# Edits to a minibinder against RsfS

The target was the ribosomal silencing factor RsfS from the Bacteroidota/Chlorobiota group.

Target sequence: MLASFCAKITEEKLAHEVLILNLTEIEVSPSDYFVICSCDSDVQIAAVVDEIMFECRESDIKKPRVEGLKGGTWVILDFFDVVVHVMHKKARDFYKLEKLWGDAVFSKLSKSGRTITIKNDELKSLLM

Starting binder sequence: SPFFKAARFDLKRAVQRLEAKGGISPEQIEKLKAIGKKYLQRLKDANEAPEDIAEIQRMIDALN

A model of the two together, with the target as the first chain:
């Protein structure tokens, strides 16, 4: 699955607060999935983007359109059906993008790399 | 601002995807307006540039 593929790469590059949002039940959504992650610096953002591009090439996956690189605080990788948001932690905390899509099915990666749905009190805390 | 660009991207893509599926129903228009209004309120809360707020408002108003 392309979304979990991207999410794993962001975690390997030490991004944090990595979320997969399944938007497929939202009729008027911009994509099927969002992947959202937080980085501590523009250097780390660039490293995450570069690794995703490298792994796409190694896996024969069509490269995404990339926007926002010059700004350094929020990069969008547009695979059309999957959109990856690589954000500086300050931008992540300020804009709270995931709260705009609170009706999505939220998932995170386990330490073994399995996708785990976020439910109940954990989901409520995340969306507060 | 990157949030304004994300808001504009998301609204345009959501419209594009629905049109590719055969068009946009009145119920879907209301859902698009609701999403647009959420982005609009967030831009206002962040004190984004008035011209960026106006652009998102124009996109919402353009929905039938």
């Amino acid at each position: 699955m392309l979304a979990s593929f991207c999410a794993k790469i962001t975690e390997e590059k030490l991004a944090h607060e990595v979320l997969i949002l399944n938007l497929t039940e939202i009729e008027v959504s911009p994509s099927d999935y969002f992947v959202i992650c937080s980085c501590d610096s523009d250097v780390q953002i660039a490293a995450v983007v570069d690794e995703i591009m490298f792994e796409c090439r190694e896996s024969d996956i069509k490269k995404p359109r990339v926007e926002g690189l010059k700004g350094g605080t929020w990069v969008i990788l547009d695979f059309f059906d999957v959109v990856v948001h690589v954000m500086h932690k300050k931008a992540r905390d300020f804009y709270k993008l995931e709260k705009l899509w609170g009706d999505a099915v939220f998932s995170k990666l386990s330490k073994s790399g399995r996708t785990i749905t976020i439910k109940n009190d954990e989901l409520k805390s995340l969306l507060m | 601002s990157p949030f304004f660009k994300a808001a504009r991207f998301d609204l345009k893509r959501a419209v594009q995807r629905l049109e590719a599926k055969g068009g946009i129903s009145p119920e879907q228009i209301e859902k698009l307006k609701a999403i647009g209004k959420k982005y609009l309120q967030r831009l206002k809360d962040a004190n984004e540039a008035p011209e960026d707020i106006a652009e998102i408002q124009r996109m919402i108003d353009a929905l039938n």

All structures and outcomes were predicted rather than measured, and real binding may differ.

## Helix 1 against the target's strands and loops

In design 1, the helix 1 edit F9R was favored by the calculation over the starting binder. F9 had rested against the target's strand residues D78 and V83, whereas R9 stayed against D78 and formed salt bridges with it and E67. A positive side chain probably suited this acidic patch better than an aromatic ring. This design became the incumbent, the base for further edits.

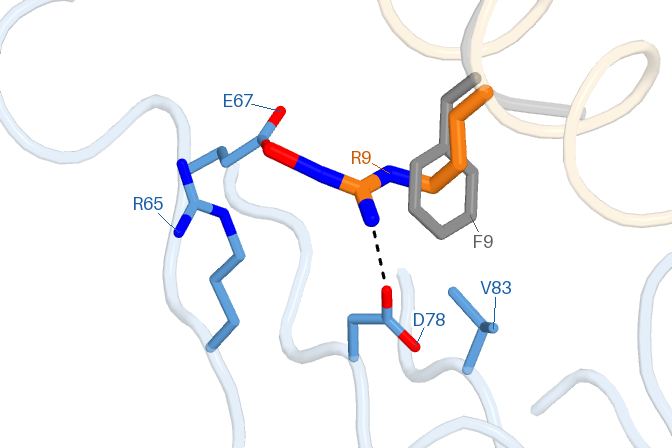
F9R, with the old side chain in gray, the new one in orange, and target residues R65, E67, D78 and V83 in blue. Each close-up shows one of several predicted models, with close polar atoms joined by dashes; the text follows the consensus of the predictions, so the two can differ.

Design 2, F4A/K21R, was computed to be about neutral and was not kept. Binder position 4 had no stable target contact as either residue, and R21 only grazed target E27, so the interface hardly changed.

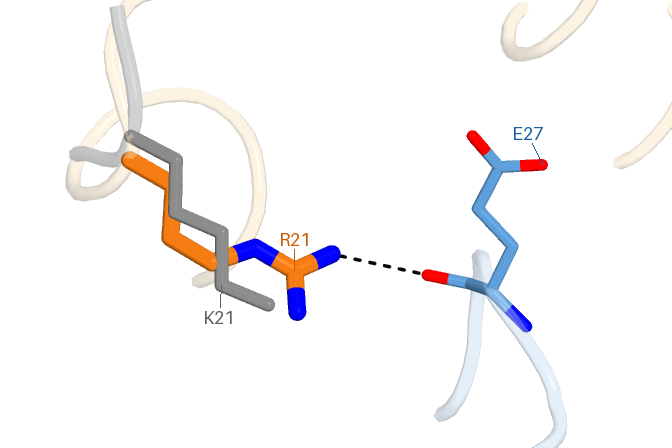
K21R beside target E27.

The calculation strongly disfavored design 3, R17A/K38W. R17 had hydrogen-bonded to S29 and S31 in a target loop, lain against P30 and formed a salt bridge with D32, all of which alanine gave up. W38 settled against target L100, but binder R9 lost its salt bridges. Releasing the loop was the likelier cause, although the edits were not separated.

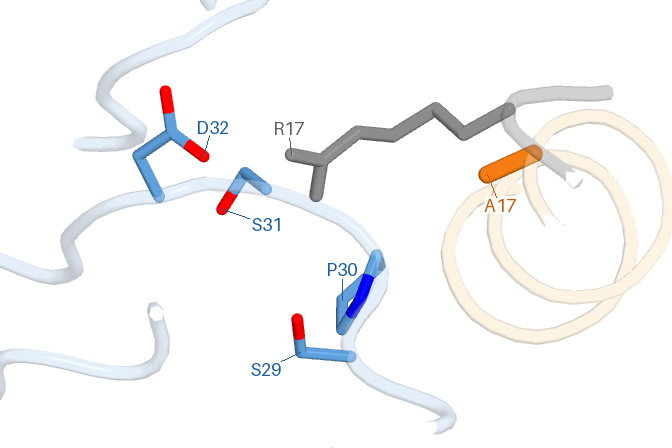
R17A with target S29, P30, S31 and D32.

D10I alone, in design 4, was computed to be highly unfavorable. Isoleucine kept the aspartate's contact with target P30 and added F34 and W101, while binder R17 lost a hydrogen bond to target S29 and binder I35 left target V28. The added nonpolar contact may have come at the expense of the fit nearby.

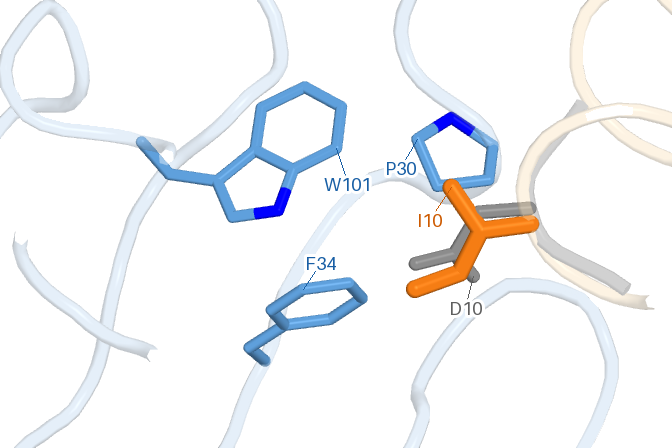
D10I with target P30, F34 and W101.

Design 5 carried K21R by itself and was neither favored nor disfavored, so the incumbent stood. The lysine had made no lasting target contact, and the arginine again only brushed target E27.

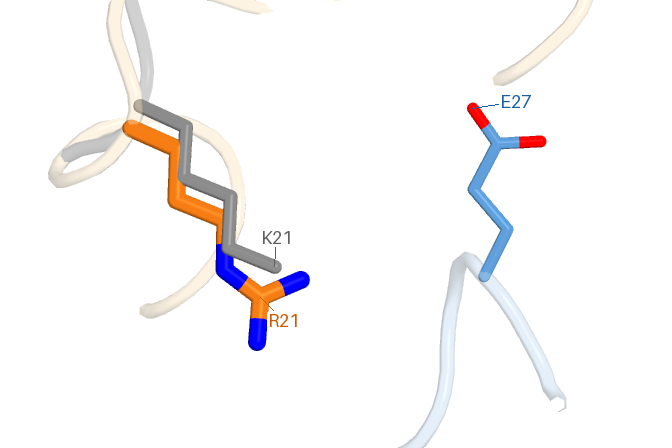
K21R and target residue E27.

## The target's helical patch and the loop around P30

Design 6, F3L/R42M, was computed to be favorable and became the incumbent. L3 retained the phenylalanine's contacts with target W74 and Y95, but not L100. On helix 2, M42 lay against target Y95, replacing an arginine that had touched L100 and hydrogen-bonded to the backbone of Y95 and K96. Binder K5 gained a salt bridge with target E67, while binder Y39 and E48 lost hydrogen bonds. Flexible nonpolar side chains may fit well around the ring of target Y95, but neither edit could be credited alone.

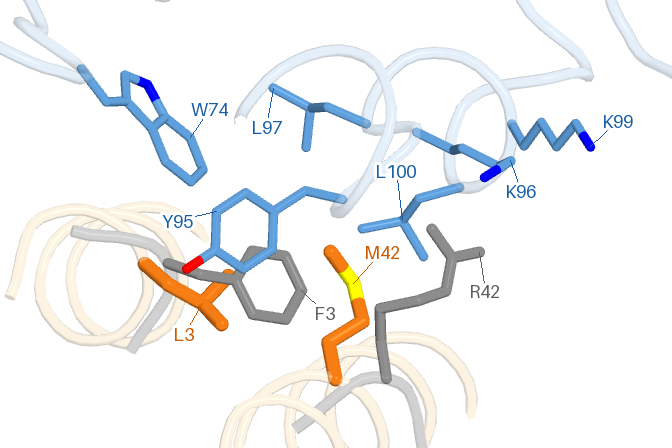
F3L/R42M with target W74, Y95, K96, L97, K99 and L100.

K5R/D10I, design 7, was heavily disfavored relative to the new incumbent. R5 lost the lysine's salt bridge with target E67, and I10 touched target P30 as the aspartate had. The result of design 4 pointed to D10I, although the contacts did not show why it should be so costly.

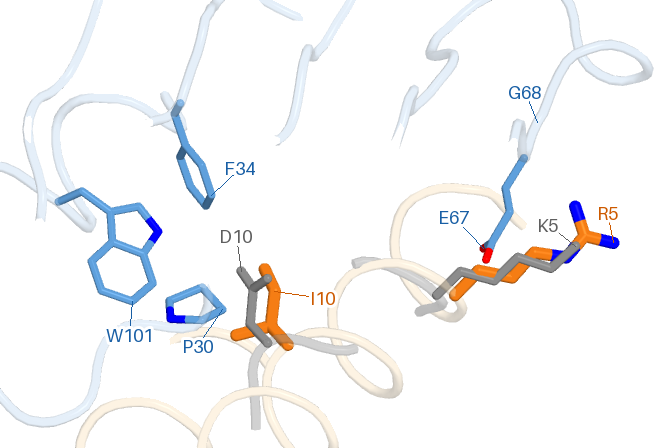
K5R/D10I with target P30, F34, E67, G68 and W101.

In design 8, the helix 2 edits I35L/Y39G were computed to be unfavorable. L35 still met target W101 but no longer V28, and glycine removed the tyrosine's packing against target L97 and L100. Binder L18 and Q28 also left target V28. Reduced cover of these nonpolar residues, or glycine's tendency to loosen a helix, could account for the result.

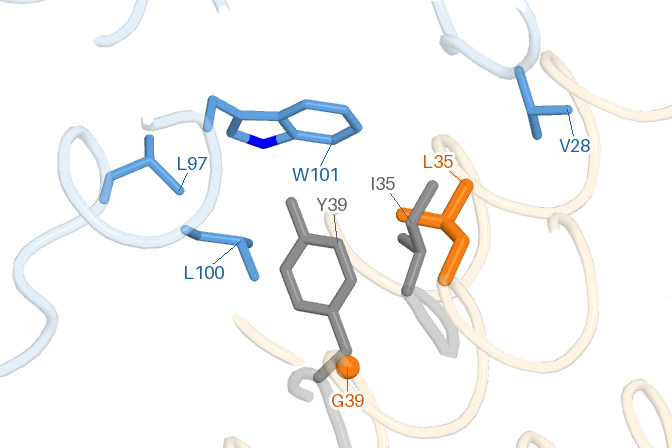
I35L/Y39G with target V28, L97, L100 and W101.

The calculation disfavored design 9, R17S/K38M. M38 lay against target L100 much as the lysine had, but the short serine lost the arginine's hold on target S29 through D32. Binder R9 also lost its salt bridge with target E67. Position 17 again seemed the more likely source of the penalty.

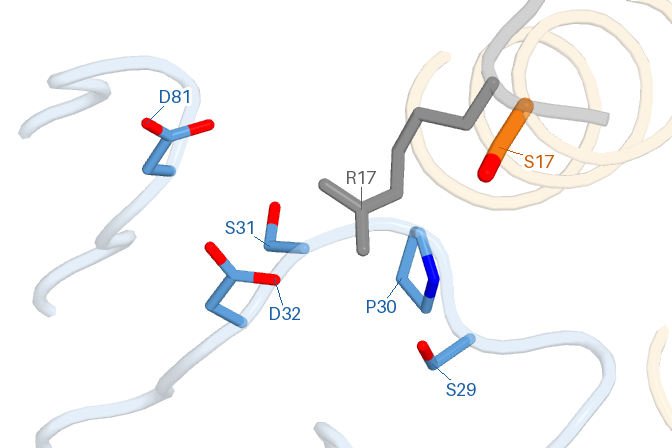
R17S with target S29, P30, S31, D32 and D81.

Design 10, R17Y/I35M, was also computed to be unfavorable. M35 preserved the contacts with target V28 and W101. Y17 met target S31 and F80 and hydrogen-bonded to D81, but lacked the bond to the S29 backbone and the salt bridge with D32. Bulk apparently did not substitute for arginine's charge and hydrogen bonding, though I35M may have contributed.

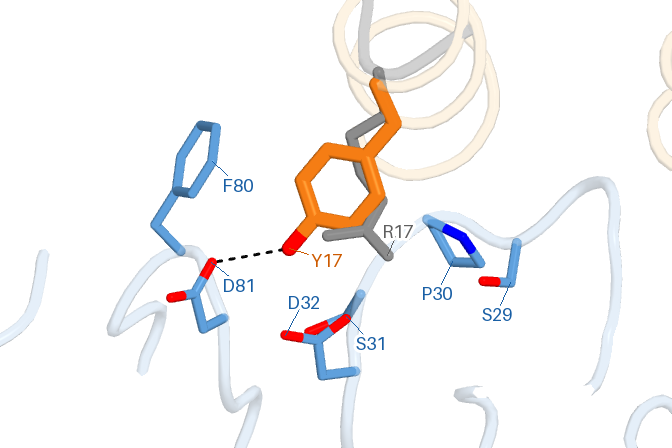
R17Y with target S29 through D32, F80 and D81.

With K5R/Q28L, design 11 came out about level with the incumbent and was not adopted. R5 gave up the salt bridge with target E67, and L28 remained against target E27 and V28 without the glutamine's hydrogen bond. Neither polar contact appeared essential.

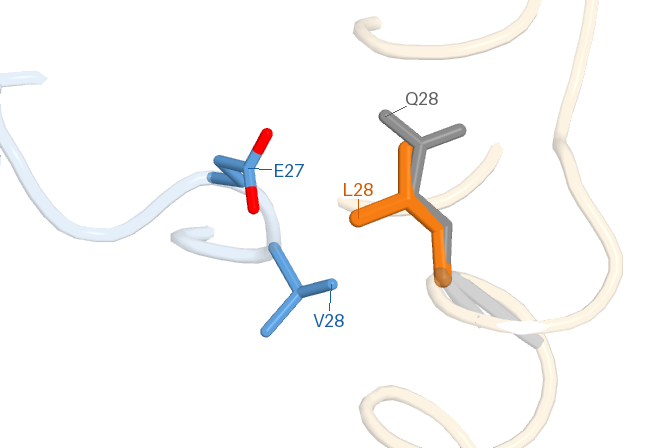
Q28L beside target E27 and V28.

D10N/D45L, in design 12, was strongly disfavored by the calculation. N10 still touched target P30, and binder position 45 only skimmed target F94 before and after. Elsewhere, binder R9 traded its salt bridge with target E67 for hydrogen bonds to S31 and F80, and helix 2 lost contacts with target V28 and L97. Because asparagine resembles aspartate in shape, the charge at position 10 may matter, but its contacts did not explain this and D45L could not be excluded.

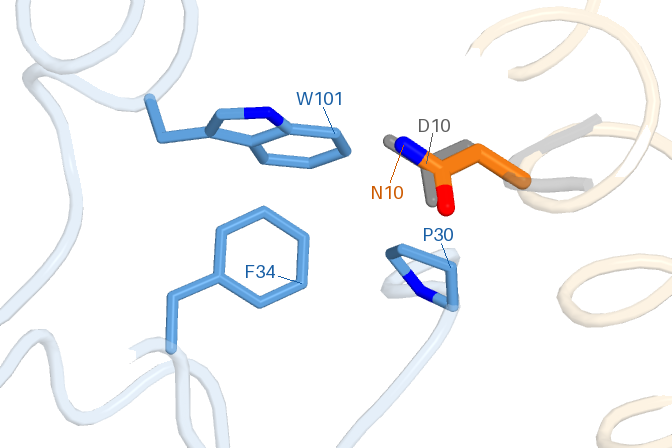
D10N with target P30, F34 and W101.

## The strand surface around target E67 and D78

Design 13, the reversion R9F, was computed to be unfavorable. Phenylalanine returned to target D78 and V83 without the arginine's salt bridges, and binder K5 lost contact with target E67. Together with design 1, this supported a preference for positive charge at position 9.

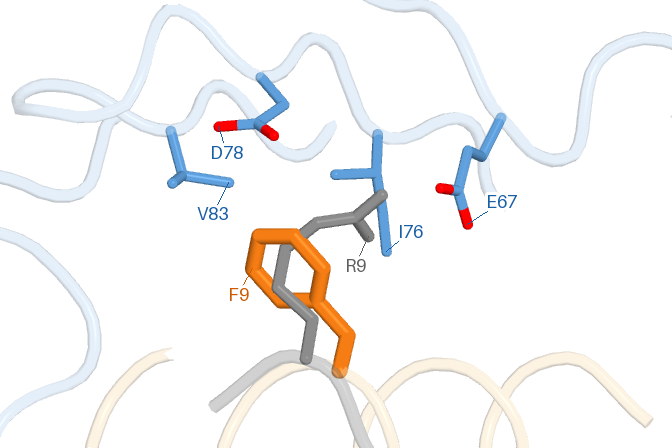
R9F with target E67, I76, D78 and V83.

K5R alone, in design 14, made no appreciable difference to the calculation and was not retained. Arginine only grazed target E67 and G68, so the lysine's salt bridge seemed dispensable. This further implicated D10I in the penalty of design 7.

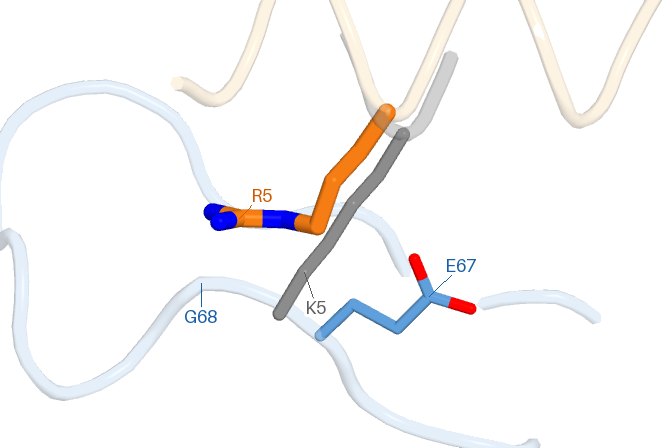
K5R beside target E67 and G68.

Design 15 combined R9I/D10T and was disfavored. I9 scarcely reached target P30 and D78 and could form no salt bridges, while T10 kept target P30 and added W101. Lost charge pairing at position 9 was a plausible cause, although position 10 had also been sensitive to replacement.

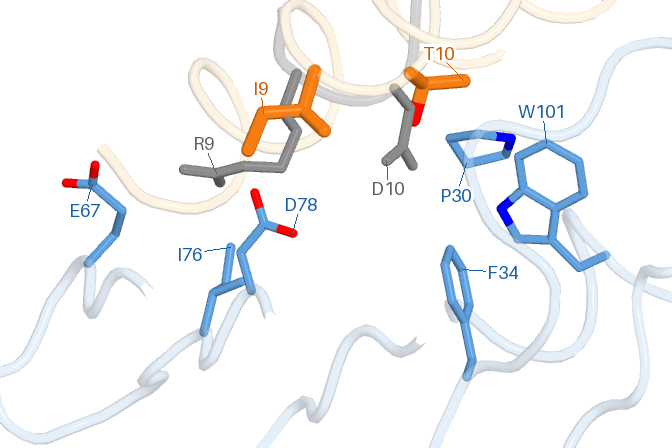
R9I/D10T with target P30, F34, E67, I76, D78 and W101.

K5Y/L18Q, design 16, was favored by the calculation and became the incumbent. Whereas K5 had engaged only target E67, Y5 lay across R65, E67, I76 and D78 and hydrogen-bonded to D78. Q18 largely withdrew from the leucine's contact with target V28. Binder R9 exchanged its salt bridge with target E67 for hydrogen bonds to P30 and S31, and binder R13 lost its salt bridge with target D78. Broader coverage of the strands by tyrosine was the likely benefit, though neither edit was tried alone.

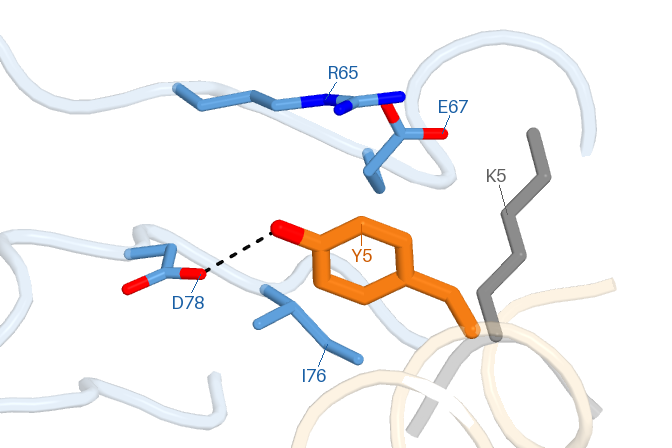
K5Y with target R65, E67, I76 and D78.

Design 17, P2F/Q18F, was computed to be unfavorable. F2 added target E67 and G68 to the proline's contacts with W74 and I76, and F18 spread over target E27, V28 and S29. However, binder Y5 lost its contacts with target R65 and D78, including the hydrogen bond. One or both new rings may have shifted the tyrosine from its site.

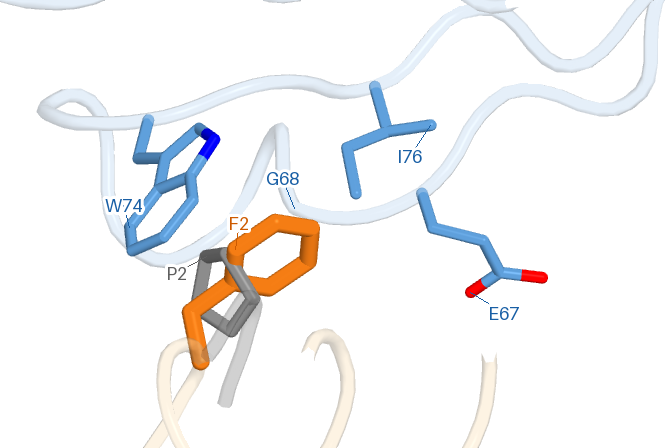
P2F with target E67, G68, W74 and I76.

## The interface as a whole

Design 16 was the best overall. It carried F3L/K5Y/F9R/L18Q/R42M, was strongly favored over the starting binder, and had a confidently predicted interface.

Final binder sequence: SPLFYAARRDLKRAVQRQEAKGGISPEQIEKLKAIGKKYLQMLKDANEAPEDIAEIQRMIDALN

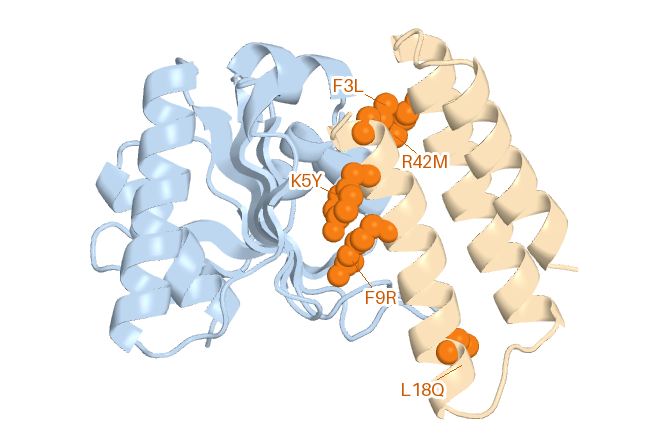
The final complex, with the target in pale blue, the binder in pale orange, and side chains that differ from the start as orange spheres.

On helix 1, the predictions favored arginine at position 9 to pair with target D78, and arginine at 17 to hold the target's S29–D32 loop. They also favored keeping aspartate at 10, beside target P30, for reasons the contacts left unclear. As parts of paired edits, they favored tyrosine at 5 across the target's strands, and nonpolar leucine at 3 and methionine at 42 around target Y95. On helix 2, binder I35 and Y39 supplied hydrophobic cover for target W101, L97 and L100.

The calculation disfavored designs that put a hydrophobic residue at position 9, replaced D10 or R17, or removed the Y39 side chain alongside I35L. Extra nonpolar contact, as with D10I or P2F/Q18F, brought no predicted benefit where existing polar contacts were lost with it.